Substitutions in a minibinder against a ferredoxin subunit

The target is the non-heme iron oxygenase ferredoxin subunit from an Elusimicrobiota bacterium.

Target sequence: MASKIKLAPESAIKEGQTYVYDVLENKKKVALRRLDGKIYAFEDRCSHDDGELASGPVLENCMIECPRHGARFNIKTGKVLRMPAVVDIETYPVNIKEGDVWIEMPADAG

Starting binder sequence: GHSRKFVREMRRFMEDFLALARTLYRDGLLGNPEEVVEMNSEYLRSFYPGLSEEEMEFLADFMREVIEHAGSPEAEEVVERYKREYERRFGR

Co-folded model of the target and the binder:
């Protein structure tokens, strides 16, 4: 079952900034990023080495570059784009409800 | 030539690049193959500065050929061929 999680007021999420939240009792880190007015949610974990991803630079075309070894991912779709990662990252549907940012996450056994 | 450790790392790169290429193929993201080659060449220059110009050209040719065959089992044969040739030409 999917979990719906409220993360922040929409107004707190500024264009061009990345915000990281611990969710599921600190079992996951989720990043939020506003790009061209729309908020995207993705896991803050590089699939190459499990290091933090969201602190890396965001490049054109919705790409984030992992700061450790330069793997690249599309944060809109989660698709891996450049070595050394070869596996996608998770992304989460975002819904704005009553002025708040909500994400939908798959249920974890966690 | 390169140490055995370095050659193993390059052979690992070639195996992993096949995995990336197949993921990109499956997702319909190989519409601009040269962009994929260039992006991953930048990665190689950054993380493997000991690669010569000749080696960079060899690896670019490798990436192009793997992308060409990313949708078929032939890609595995391409990878094995390039792994052997890399070791022969650039190994100790």

Every structure and binding outcome here is computed, and none has been measured.

Round 1 makes E76D in the starting binder, and predicted affinity stays about the same. Binder position 76 lies in helix 4 and has no lasting contact with the target as either Glu or Asp. Shortening an acidic side chain away from the interface seems to matter little, and Glu76 stays.

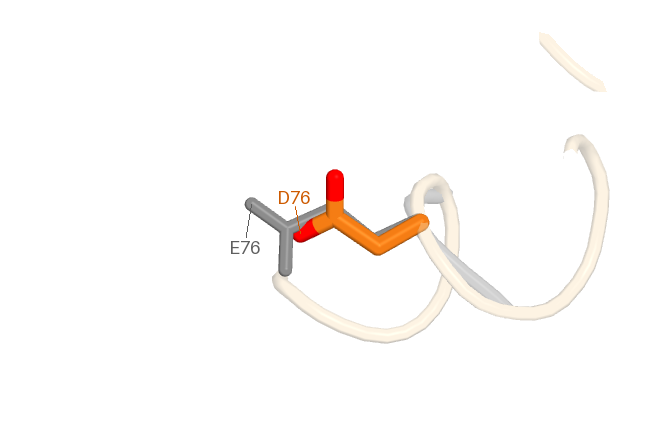
E76D, with no target residue near enough to draw; in the close-ups the old side chain is gray, the new one orange and target residues blue. The close-ups each come from a single predicted structure, whose polar contacts are dashed; the discussion ignores those that don't recur across predictions.

Round 2 tries E42K, which greatly weakens the modelled association relative to the starting design. Binder Glu42, in helix 2, forms a salt bridge with target Arg82, whereas Lys42 only grazes that arginine. Binder Phe17 gains contact with target Met83, and binder Phe47 with target Gly70, but these do not compensate. The likely cause is the charge reversal, which replaces an attractive pair with neighboring positive charges. Glu42 stays.

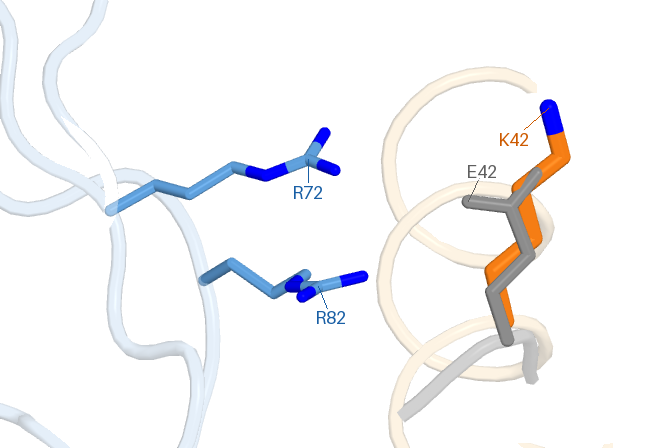
E42K with target Arg72 and Arg82.

In round 3, L24R is predicted to be detrimental to binding. Binder Leu24, in helix 1, lightly touches target Val80, while Arg24 lies against target Lys79. This puts a positive group beside another and removes a compact nonpolar side chain, either of which could account for the loss. Leu24 stays.

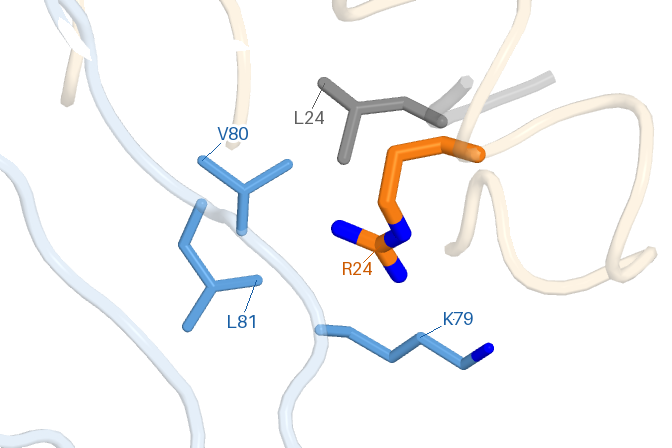
L24R with target Lys79, Val80 and Leu81.

The predicted effect of Y43F, in round 4, is weaker binding. Both Tyr and Phe at this helix 2 position rest against target Arg82, Met83 and Pro84, and the variant adds contact between binder Phe47 and target Gly70. The contacts do not explain the loss. The hydroxyl is the only chemical difference, so it appears to contribute something, and Tyr43 stays.

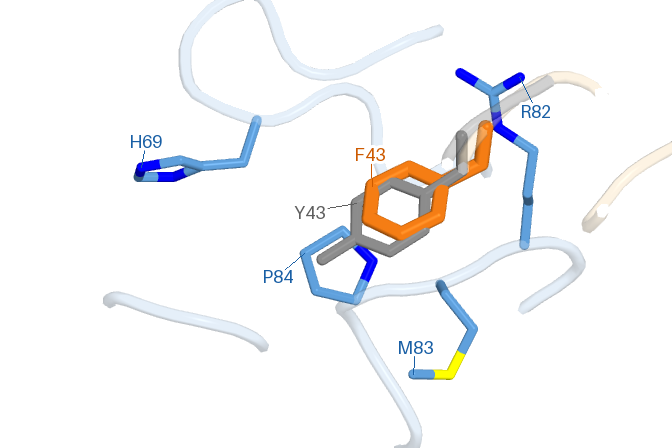
Y43F with target His69, Arg82, Met83 and Pro84.

Round 5 introduces A19K, and predicted affinity rises. Binder Ala19, in helix 1, sits against target Val86, and Lys19 keeps that contact. A salt bridge also appears between binder Arg26 and target Asp88. The hydrocarbon stretch of lysine may cover the valine more fully than a methyl group can, while leaving its charged tip in water. A19K is carried forward, and this variant becomes the best design so far.

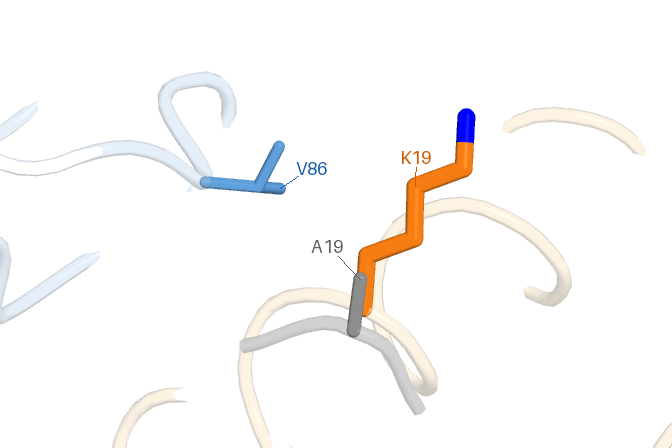
A19K with target Val86.

Relative to that design, F17H in round 6 greatly weakens the computed association. Binder residue 17, in helix 1, only brushes target Met83 as either Phe or His, so the contacts offer no clear explanation. The more polar histidine may be a poor replacement in the hydrophobic packing that holds the binder's helices in place. Phe17 stays.

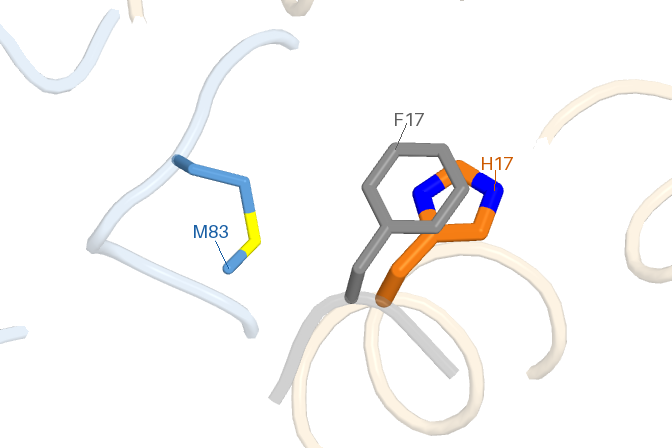
F17H with target Met83.

In round 7, G31D is predicted to be about neutral for binding. Binder position 31 is in the loop after helix 1, and neither residue makes a persistent contact with the target. The loop seems to accommodate a side chain and a negative charge without benefit or harm. Gly31 stays.

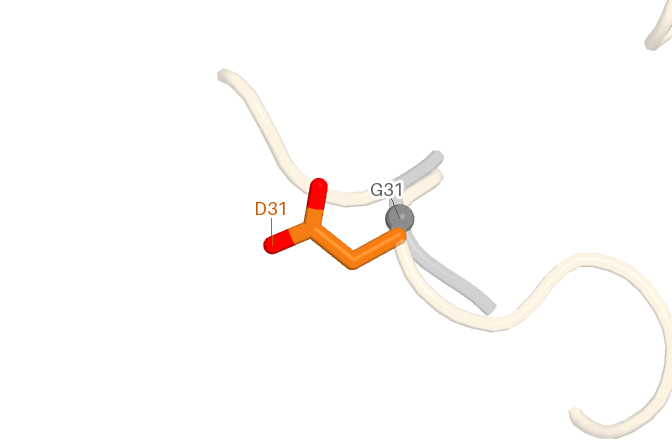
G31D, with no target residue close enough to show.

With K19I in round 8, binding is expected to be neither clearly stronger nor weaker. Binder Ile19 rests on target Val86 as Lys19 does, but the salt bridge from binder Arg26 to target Asp88 disappears. Neither that bridge nor the lysine's charge therefore looks essential. What Lys and Ile share is more hydrocarbon than Ala, which supports the idea that covering Val86 is what helps. Lys19 stays.

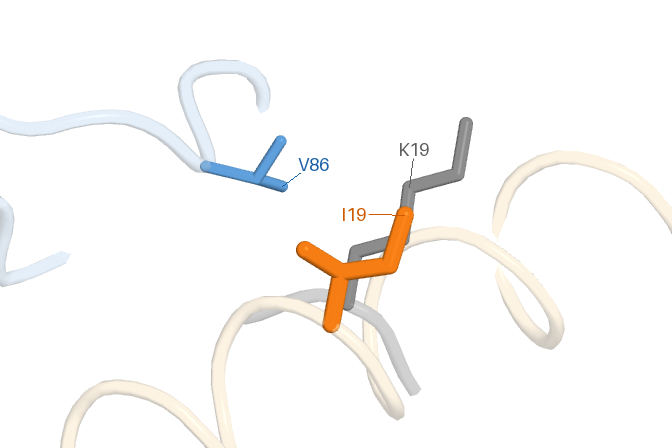
K19I with target Val86.

Round 9 tests L24W, and predicted affinity falls sharply. Where binder Leu24 just reaches target Val80, Trp24 hydrogen bonds to the Val80 backbone and lies against target Leu81. Binder Asp16 also gains contact with target Val86.

The losses are elsewhere. Binder Thr23 gives up its hydrogen bond to the backbone of target Val86, binder Arg26 its salt bridge with target Asp88, and binder Asn40 its packing against target Met83. The bulky indole probably makes its own contacts by shifting the surrounding interface. Leu24 stays.

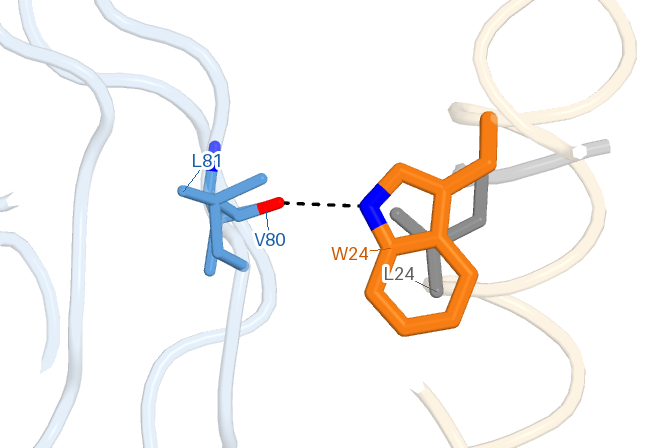
L24W with target Val80 and Leu81.

In round 10, L20Y strengthens the modelled association relative to the best design so far. Binder Leu20, in helix 1, lies against target Val80, Arg82 and Met83. Tyr20 keeps these contacts, extends to target Leu81 and Val86, and hydrogen bonds to the Leu81 backbone. Tyrosine appears to suit this target loop because its ring covers nonpolar surface while its hydroxyl can pair with the main chain.

Nearby, binder Asp27 trades its salt bridge with target Lys79 for a hydrogen bond involving the backbone. Binder Asp16 loosens its contact with target Met83, and the bridge from binder Arg26 to target Asp88 is lost. L20Y is carried forward alongside A19K.

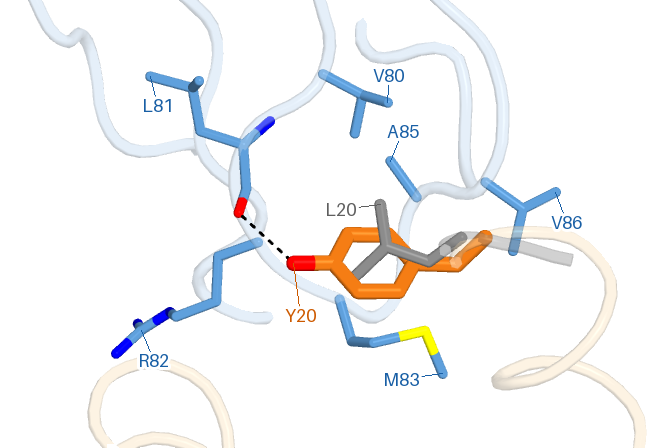
L20Y with target Val80, Leu81, Arg82, Met83, Ala85 and Val86.

Applied to this updated binder in round 11, L29T is predicted to be roughly neutral. Binder Leu29, in the loop after helix 1, leans on target Lys79, which the shorter Thr29 scarcely reaches. This contact seems to contribute little. Leu29 stays.

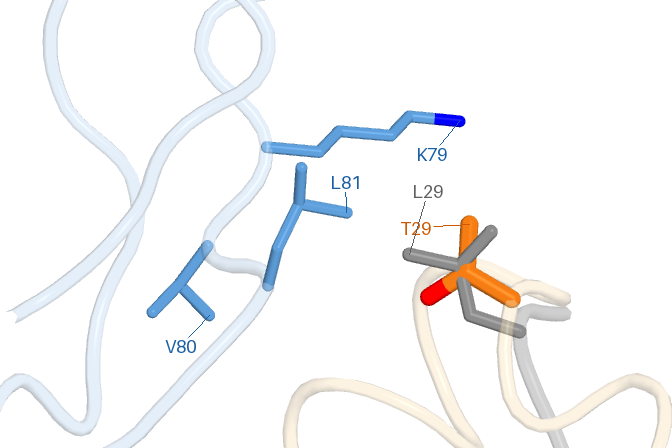
L29T with target Lys79, Val80 and Leu81.

The expected effect of D16N, in round 12, is little change in binding. Both Asp and Asn at this helix 1 position make only glancing contact with target Met83 and Val86. The side chains are similar in size, and the charge has no evident partner on the target, which may be why removing it matters so little. Asp16 stays.

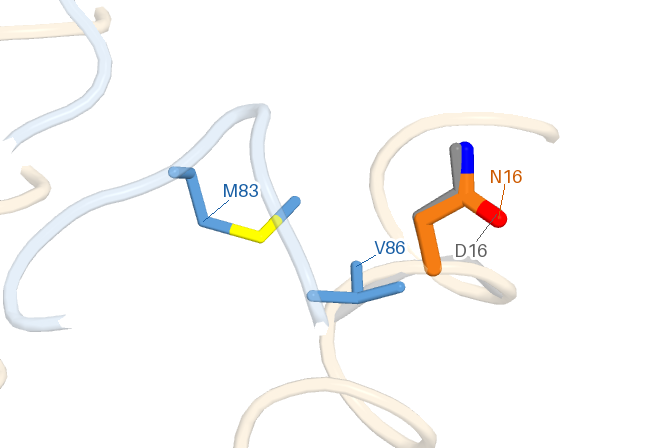
D16N with target Met83 and Val86.

Round 13 makes M39E, which lowers predicted affinity by a large margin. Binder Met39, in helix 2, nestles against target Met63, Leu81 and Arg82. The Glu39 variant cannot be placed reliably on the target, so its contacts are unknown. A carboxylate is costly to bury against methionine and leucine, and the nearby arginine apparently does not offset that cost. Met39 stays.

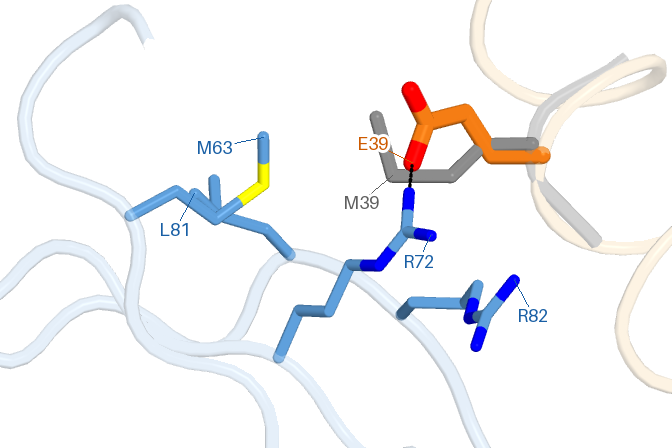
M39E with target Met63, Arg72, Leu81 and Arg82.

Relative to the best design so far, Y20R in round 14 greatly weakens the computed association. Binder Tyr20 covers target Val80 through Met83 as well as Val86, and hydrogen bonds to the Leu81 backbone. With Arg20, no dependable bound arrangement emerges. Leu and Tyr both offer this site an uncharged packing surface, whereas arginine would bring a positive charge among nonpolar side chains and close to target Arg82. That mismatch plausibly explains the result, and Tyr20 stays.

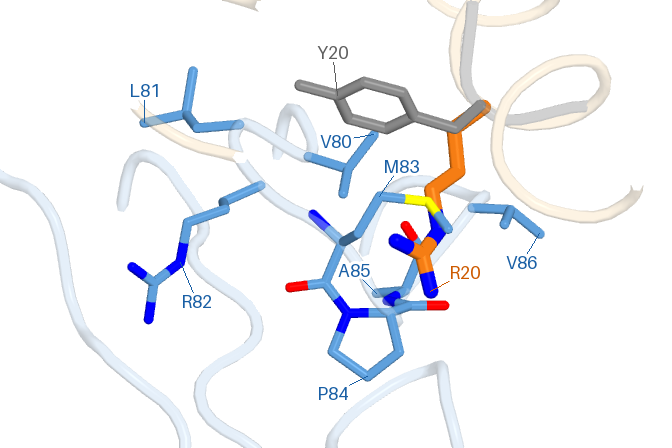
Y20R, overlaid on the earlier design's pose, with target Val80 through Val86.

In round 15, Y43K is predicted to be strongly detrimental to binding. Binder Tyr43 lies across target Arg82, Met83 and Pro84, while the position of the Lys43 variant on the target is too uncertain to assign contacts. Lysine removes the ring and adds a positive charge near Arg82. Given the smaller loss with Phe, both the ring and its hydroxyl seem useful. Tyr43 stays.

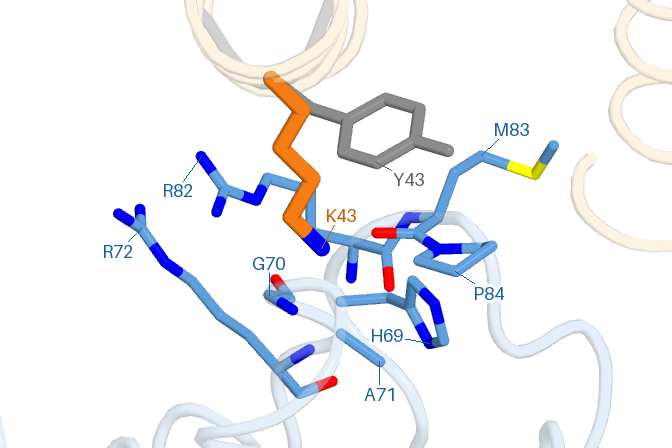
Y43K, overlaid on the earlier design's pose, with target His69, Gly70, Ala71, Arg72, Arg82, Met83 and Pro84.

With D27W in round 16, binding is expected to be much weaker. Binder Asp27, in helix 1, touches target Lys79 and shares a backbone hydrogen bond with it, but also sits near the like charge of target Asp88. Trp27 loses that bond, lies against both residues and hydrogen bonds to Asp88. These contacts look favorable and do not account for the loss, though a large hydrophobic ring may fit poorly between charged side chains. Asp27 stays.

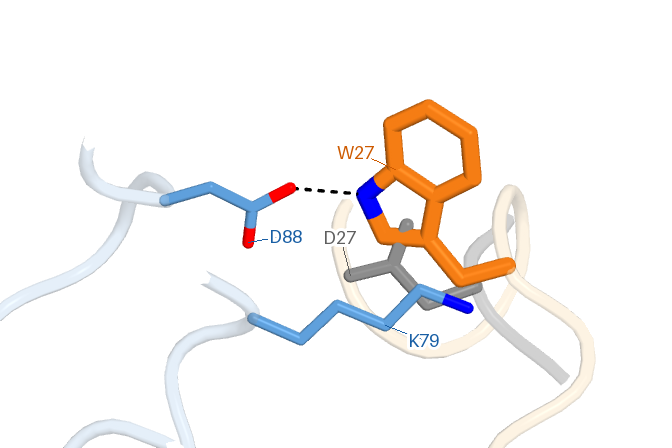
D27W with target Lys79 and Asp88.

Round 17 tries L24V, leaving predicted affinity about unchanged. Binder Leu24 now rests against target Val80, and the shorter Val24 only skims it. Taken with the Arg and Trp results, this suggests that position 24 tolerates a smaller nonpolar residue more readily than a long charged or bulky one. Leu24 stays.

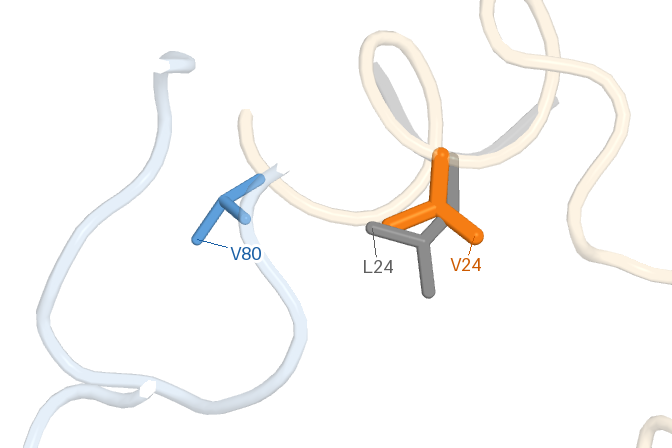
L24V with target Val80.

In round 18, D27N strengthens the modelled association relative to the best design so far. Binder Asn27 keeps contact with target Lys79, though without the backbone hydrogen bond, and replaces the like-charge encounter with target Asp88 with a hydrogen bond. Trp27 also removes the charge and bonds to Asp88, so those changes alone are not enough. Asparagine's advantage is probably that it makes them while staying small and polar. D27N is carried forward.

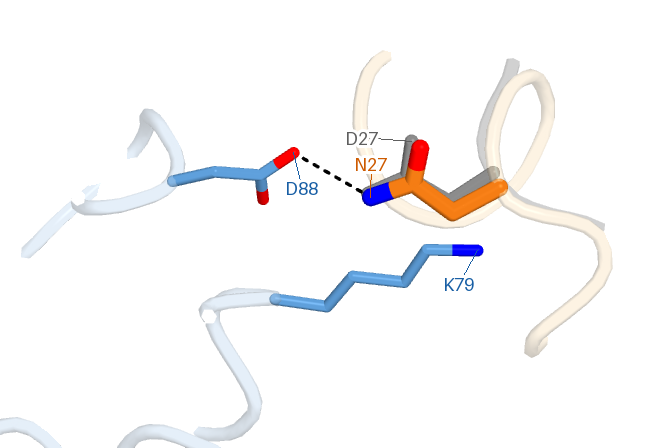
D27N with target Lys79 and Asp88.

The best design overall combines A19K, L20Y and D27N. It is predicted to bind far better than the starting design, and its interface is modelled with confidence.

Final binder sequence: GHSRKFVREMRRFMEDFLKYARTLYRNGLLGNPEEVVEMNSEYLRSFYPGLSEEEMEFLADFMREVIEHAGSPEAEEVVERYKREYERRFGR

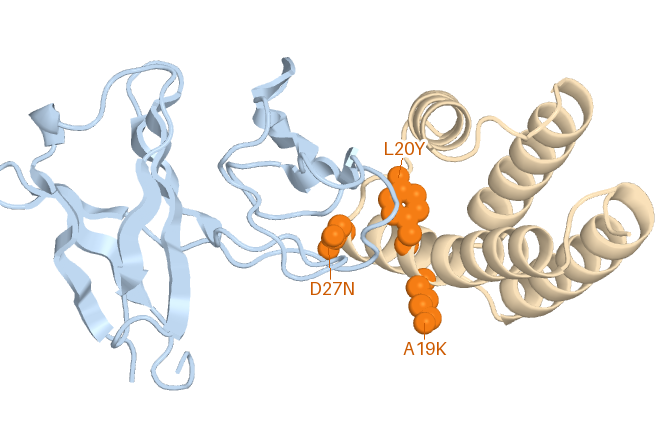
The final complex, with the target pale blue, the binder pale orange and the side chains that differ from the start as orange spheres.

The predictions favor a binder that lays helices 1 and 2 against the target loop from Lys79 to Asp88. On helix 1, they favor Tyr20 for packing and a backbone hydrogen bond, Lys or Ile at 19 to cover target Val86, Leu or Val at 24, and a small neutral Asn27 facing target Asp88. Binder Phe17 is preferred over His and, with Phe13, contacts target Met83. Binder Thr23 and Asn40 hydrogen bond to the backbone of target Val86 and Met83, respectively, though neither is tested by substitution.

On helix 2, the predictions favor nonpolar Met39 against target Met63 and Leu81, and Tyr43 across target Arg82, Met83 and Pro84. They also favor acidic Glu42, which pairs with target Arg82 at the start and Arg72 in the final model. Binder positions 16, 29, 31 and 76 tolerate the substitutions tried. The changes to avoid, by these predictions, are a positive charge at binder positions 20, 24, 42 or 43, a carboxylate at 39, loss of the hydroxyl at 43, and tryptophan at 24 or 27, even where it adds contacts of its own.